# Shaping a minibinder against a Bacillaceae head-tail connector protein

Target, the head-tail connector protein or possibly one domain of it: MATAEELLPEVKEWLRVDGDDENKTILTLLYSAKSILKGSGVPEVTDTDDKELFEQYKLAIFLCVTHFHENRIPVVTGMTAANLPFSLQSIILQLKAGALPHEPRET

Starting minibinder, 89 residues: SMTKEELLKEAKKALKEAKKADKKGKVSKKLIKKIAKLAKAAIKLRRKTNPAFRKNPAKQILLQILLSQAIKRNSVMALKMIIRFIESI

Backbone model:
């Protein structure tokens, strides 16, 4: 399971944040990123599913959080992928294509 | 073409360089291009050695895009991810 609390130390490294003063704010950004991905059709991925998919899911989360944090974006209810730069929207679309149930090969 | 061991050596060398550049607050375009080449080489090696990965172009494209964006945001963390990816090949 990759809860926001479990991701917090690694995302702080991505953000280059020292100390604990921003933890609550960063947790809010983590929750918001997970919600945006879920609303875009990317379900939460755990480390017991596909390890490569899990790492890609984590990276997508971290890139969203980094975007919000670097740009001092306040997180609001109802934010969607459409509120993100095209580069992040593209990542979400590709992650959706790789993560969604798809027709298995028929052999 | 580079072996897993050669690629890992080059990625670890680049990580040391990226850490120094990051401490100075200045990661050059040349270093960013070098890291991108390492990421592409790692993906090519995985494609060569893993039939399931080779047959999944969506996964290959996703990884390329993710690593490209990661490199732009934090070259040190991107290299750490690239190294873990190489180690898993």
């Amino acid at each position: 399971m990759a809860t926001a609390e479990e991701l917090l130390p690694e995302v702080k490294e991505w953000l280059r944040v020292d100390g604990d003063d921003e933890n609550k704010t960063i947790l809010t950004l983590l929750y918001s990123a997970k919600s945006i991905l879920k609303g875009s059709g990317v379900p939460e991925v755990t480390d017991t599913d596909d390890k490569e998919l899990f790492e890609q899911y984590k990276l997508a989360i971290f890139l969203c959080v980094t975007h919000f944090h670097e740009n001092r974006i306040p997180v609001v209810t109802g934010m969607t992928a459409a509120n993100l730069p095209f580069s992040l929207q593209s990542i979400i679309l590709q992650l959706k294509a790789g993560a969604l149930p798809h027709e298995p090969r028929e052999t | 073409s580079m072996t897993k061991e050669e690629l890992l050596k080059e990625a670890k060398k680049a990580l040391k360089e990226a850490k120094k550049a990051d401490k100075k607050g200045k990661v050059s375009k040349k270093l960013i291009k070098k890291i991108a080449k390492l990421a592409k080489a790692a993906i090519k090696l995985r494609r060569k050695t893993n039939p399931a990965f080779r047959k999944n172009p969506a996964k290959q494209i996703l990884l390329q895009i993710l690593l490209s964006q990661a490199i732009k945001r934090n070259s040190v963390m991107a290299l750490k991810m690239i190294i873990r990816f190489i180690e898993s090949i």

The site is mostly helical. Target W14, L59, L63, I91 and L95 offer a nonpolar surface, accompanied by charged residues such as E10, E13, R16, E52 and E70. The binder meets it mainly with helices 4 and 5 and the loop between them.

All structures here are predicted, and every verdict on binding comes from scoring their interfaces rather than from measurement. Each trial makes one mutation in the binder and compares it with the current lead, the best design so far.

## Helix 2 and the binding helices

Q: What does L38I do in binder helix 2?

A: It is predicted to be harmless, and the starting design stays. Neither side chain makes steady contact with the target.

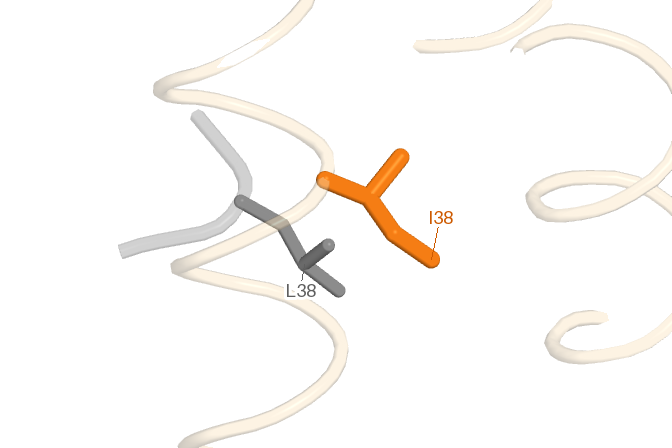
L38I is shown with the old side chain gray and the new one orange; target residues, blue in close-ups, are too distant to appear. These views use one predicted model apiece and draw its polar contacts as dashes; the description keeps to bonds found in a majority of the models.

Q: How does L62T fare in helix 4?

A: It is computed to be neutral and is not kept. Leucine rests against target Q56, Q94 and L95. Threonine loses Q56 but hydrogen-bonds to the Q94 backbone, which may compensate.

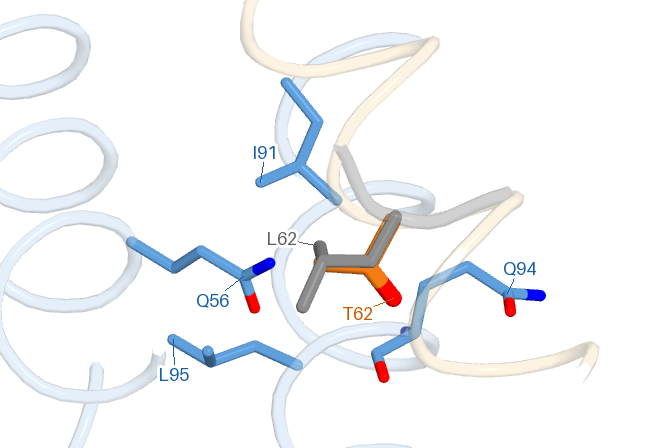
L62T is shown with target Q56, I91, Q94 and L95.

Q: What follows from M77F in helix 5?

A: It is predicted to strengthen binding and becomes the current lead. Phenylalanine keeps methionine's contacts with target E10, E13 and W14 and also reaches target F62, although binder M81 loses touch with W14. The ring probably suits these aromatic neighbors.

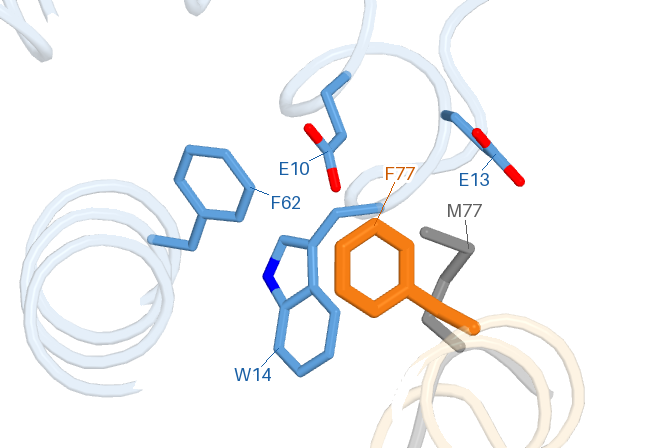
M77F is shown with target E10, E13, W14 and F62.

Q: Does R73H in helix 4 matter?

A: The score is about level, so arginine stays. Histidine preserves the contacts with target W14 and T66 and the backbone hydrogen bond to target R16. The salt bridge to target E70 goes, apparently at little cost.

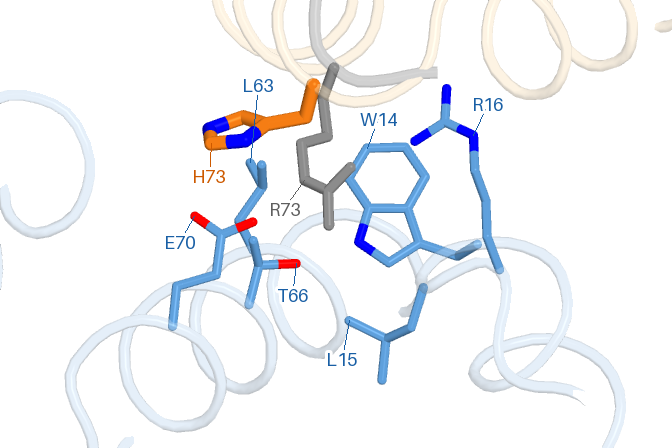
R73H is shown with target W14, R16, T66 and E70.

Q: What about M81Q in helix 5?

A: It is predicted to weaken binding and is dropped. Methionine's packing against target L59 gives way to a hydrogen bond with target E55, and binder A70 also loses L59. A polar contact seems a poor exchange for covering this leucine.

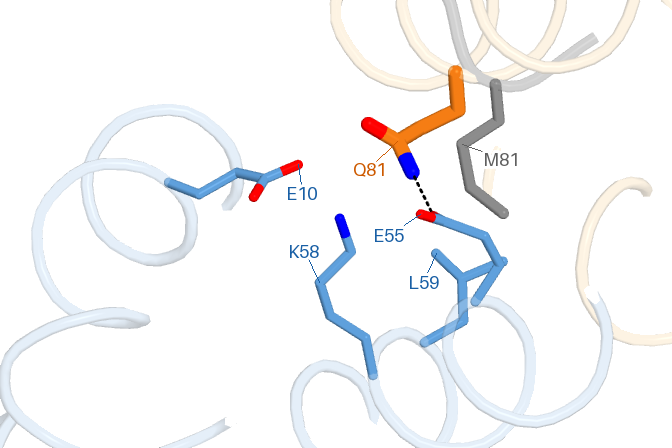
M81Q is shown with target E10, E55, K58 and L59.

## Helix 3 and the start of helix 4

Q: What happens with K59Q, early in helix 4?

A: Predicted binding hardly changes, and lysine stays. Its salt bridge to target D50 is lost, and glutamine only grazes that area. Binder F85 gains contact with target E52, possibly offsetting the loss.

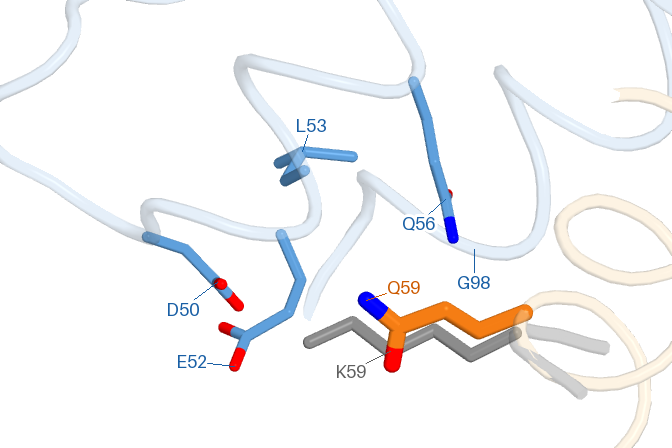
K59Q is shown with target D50, E52, L53, Q56 and G98.

Q: How does the neighboring A58V compare?

A: It is computed to be neutral and is left behind. Alanine only brushes target Q94, whereas valine settles against Q94 and A97, with no evident benefit.

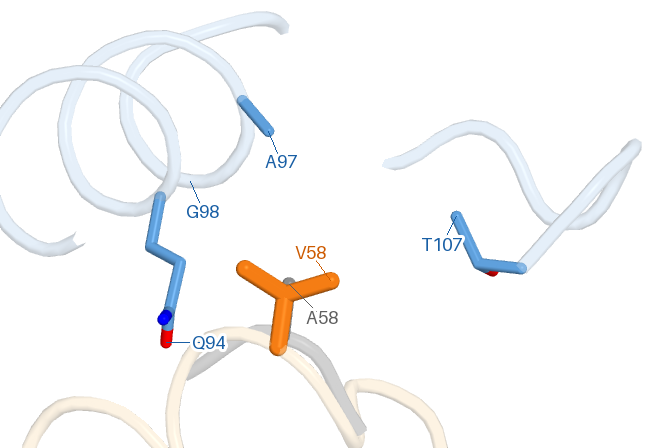
A58V is shown with target Q94, A97 and G98.

Q: What does F53K do in helix 3?

A: It is predicted to be harmless but is not adopted. Phenylalanine skims target E52, and lysine skims D50 and E52 without forming a salt bridge. Simply placing an opposite charge nearby appears insufficient.

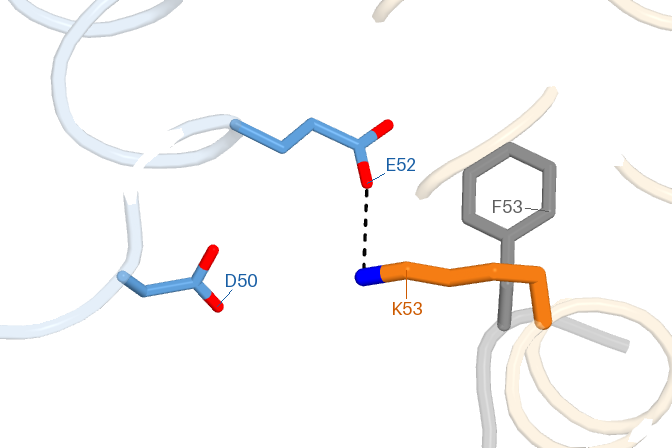
F53K is shown with target D50 and E52.

Q: And A58L, back in helix 4?

A: The score is about the same, so alanine remains. Its slight contact with target Q94 becomes an equally slight one with A97. Neither larger side chain tried here offers an advantage.

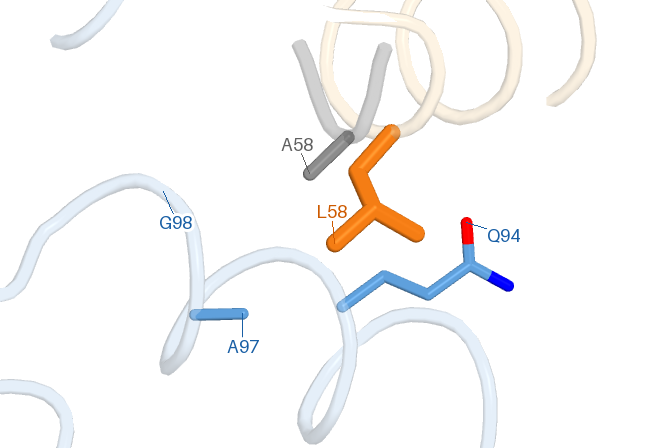
A58L is shown with target Q94, A97 and G98.

## The middle of helix 4

Q: What is the effect of L67Y, midway along this helix?

A: It is computed to be favorable and joins M77F in the current lead. Neither residue touches the target steadily, so direct contacts do not explain the gain. Elsewhere, binder N56 gains a hydrogen bond to the target G98 backbone, and binder I61 and L63 meet target Q94 and Q56, respectively, while binder K59 loses its bridge to target D50. The binder may be seated slightly differently.

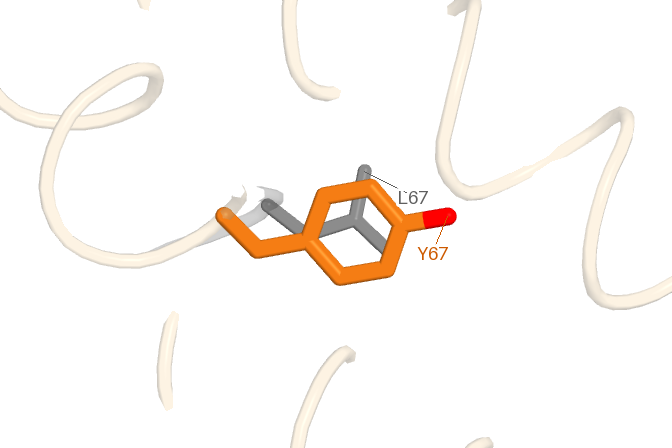
L67Y is shown with no target residue near enough to draw.

Q: How does L62F fare, earlier in the helix?

A: It is predicted to strengthen binding greatly and is carried forward. Phenylalanine touches the same target residues as leucine does in this lead: Q56, I91, Q94 and L95. Its broad ring may fill that space better than leucine or threonine. Binder Y67 and F77 also gain contact with target L59, and binder Q69 with target S87, while the bridge from binder K80 to target E13 disappears.

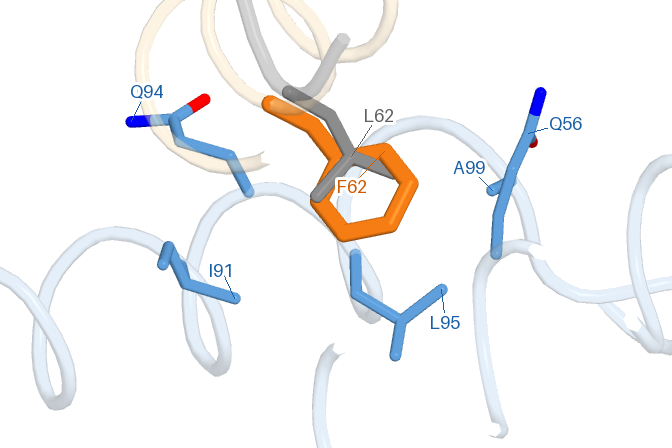
L62F is shown with target Q56, I91, Q94, L95 and A99.

Q: What does L66V do, one turn along?

A: It is far inferior by the score and is dropped. Leucine lies against target Q56, L59 and A60, while valine touches L59 and I91. The shorter side chain probably leaves space unfilled near Q56 and A60.

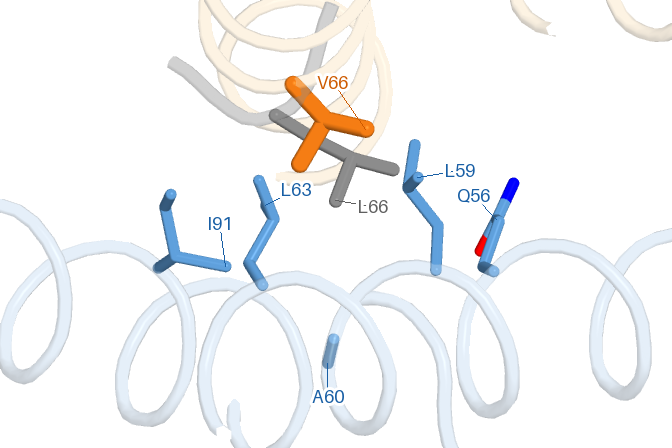
L66V is shown with target Q56, L59, A60, L63 and I91.

Q: What about L63W on the same binder helix?

A: It is predicted to be harmful, so leucine stays. Tryptophan keeps the contact with target Q56 and adds packing and a hydrogen bond to target E52. However, binder N56 and A58 lose target G98 and A97, and binder R84 comes near the like-charged target K58. The bulky ring may disturb the wider fit.

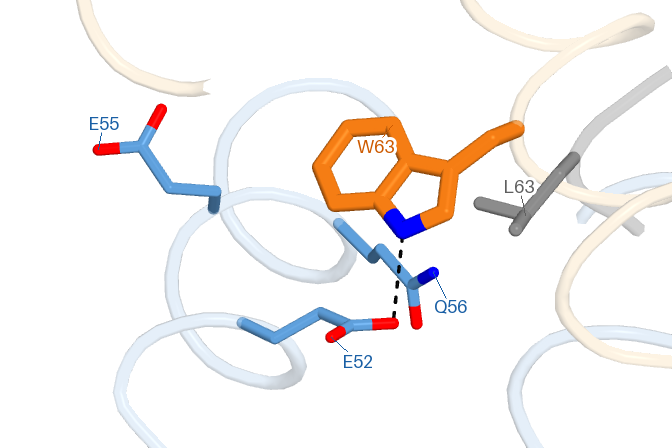
L63W is shown with target E52, E55 and Q56.

Q: How does A70M compare, farther along helix 4?

A: It is computed to be strongly unfavorable and is not kept. Both residues touch target W14 and L59, but with methionine, binder L66 loses target A60 and binder Y67 loses target L59. Alanine's small size likely lets the helix sit close.

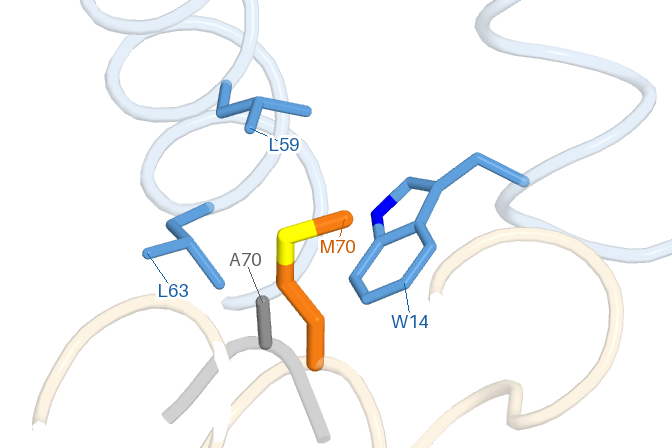
A70M is shown with target W14, L59 and L63.

## The connecting loop and helix 5

Q: What follows from N74T in the loop after helix 4?

A: It is predicted to weaken binding sharply, and asparagine stays. Asparagine rests on target W14 and hydrogen-bonds to its backbone and to target R16. Threonine may lack the reach for this, but the variant cannot be placed reliably, so its contacts are unknown.

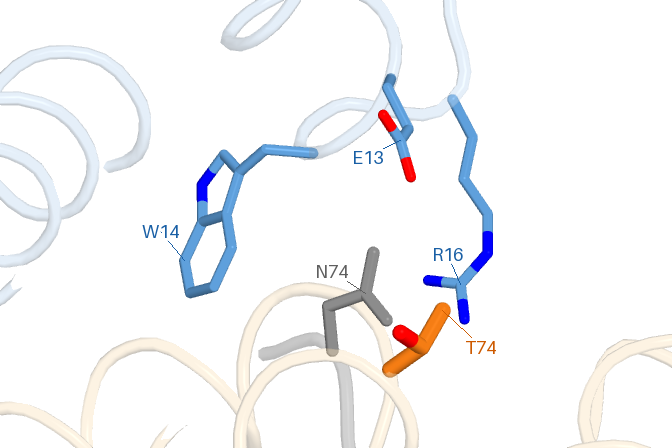
N74T, laid onto the earlier design's pose, is shown with target E13, W14 and R16.

Q: What does F85Q do in helix 5?

A: It is far inferior by the score and is set aside. Phenylalanine leans on target E52, whereas glutamine scarcely reaches E52 or E55. Binder N56 and A58 also lose target G98 and A97, suggesting that the ring helps position the binder.

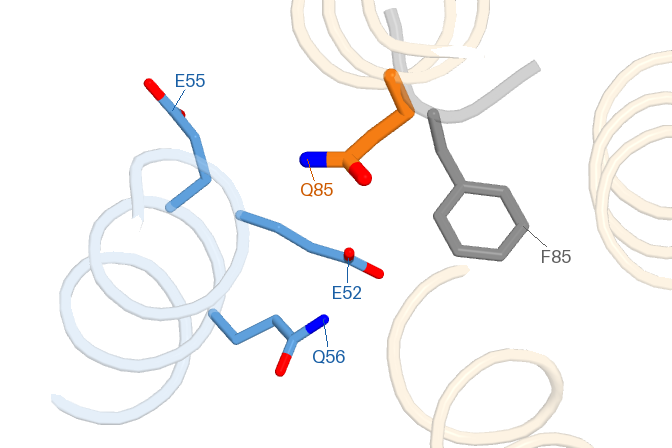
F85Q is shown with target E52, E55 and Q56.

## Along the length of helix 4

Q: How does K59Q fare now that the current lead includes L67Y+L62F?

A: This time it is predicted to be very harmful and is rejected. Lysine now lies against target G98 and A99, whereas in the earlier trial it paired with target D50. That new role may explain the difference, though the variant's placement is too uncertain to tell.

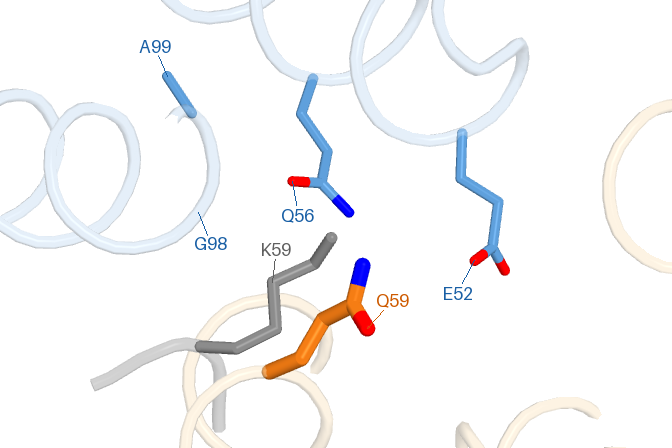
K59Q is shown with target E52, Q56, G98 and A99.

Q: What happens with R73N at the helix's other end?

A: It is computed to be neutral, and arginine remains. Asparagine keeps target W14, gives up target T66 and the E70 salt bridge, and gains target L63 and a backbone hydrogen bond to target R16. As with histidine, the bridge seems dispensable.

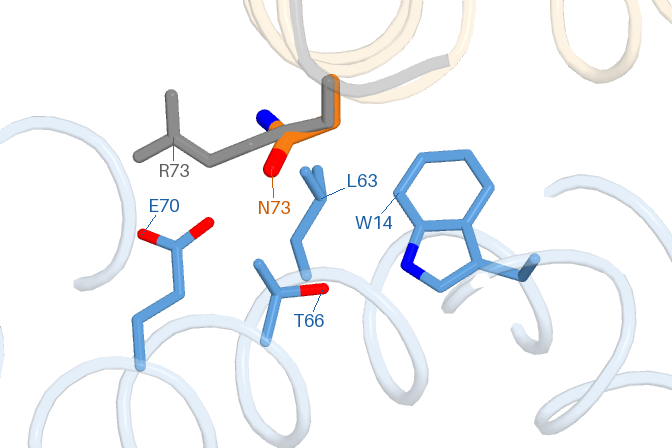
R73N is shown with target W14, L63, T66 and E70.

Q: What does L66S do in the middle of the helix?

A: It is predicted to weaken binding greatly and is discarded. Serine hydrogen-bonds to target Q56 but loses leucine's packing on Q56, L59 and A60. Together with valine, this suggests that the position needs nonpolar reach.

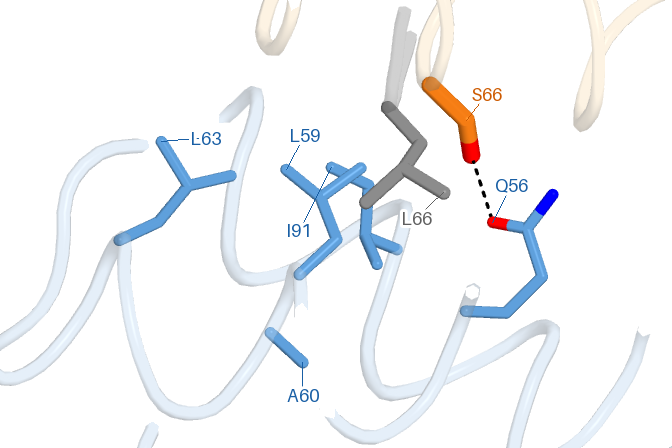
L66S is shown with target Q56, L59, A60, L63 and I91.

## The whole interface

The best design carries M77F+L67Y+L62F. It is far superior to the start by the score, and its interface is predicted with confidence.

Final sequence: SMTKEELLKEAKKALKEAKKADKKGKVSKKLIKKIAKLAKAAIKLRRKTNPAFRKNPAKQIFLQILYSQAIKRNSVFALKMIIRFIESI

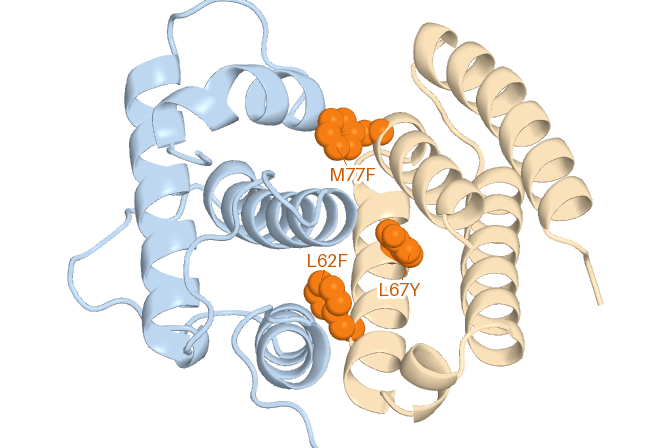
The final complex is shown with the target pale blue, the binder pale orange and the side chains of M77F+L67Y+L62F as orange spheres.

The predictions favor well-fitted nonpolar side chains on binder helices 4 and 5. Phenylalanine suits position 62, against target Q56, I91, Q94 and L95, and position 77, beside target W14 and F62. Around target L59, they favor binder L66 for reach, A70 for small size, M81 for nonpolar cover and the aromatic Y67, whose benefit may be partly indirect.

They also favor keeping binder N74, whose amide can hydrogen-bond at target W14 and R16, and binder F85 against target E52. Binder K59 matters in the final setting, although it was replaceable earlier. Binder positions 38, 53, 58 and 73 tolerate the substitutions tried.

The changes to avoid, by these predictions, are shortening binder L66, adding bulk at binder L63 or A70, and trading the packing of binder M81 or F85 for a polar side chain. On this surface, a new hydrogen bond does not by itself improve predicted binding when packing is lost.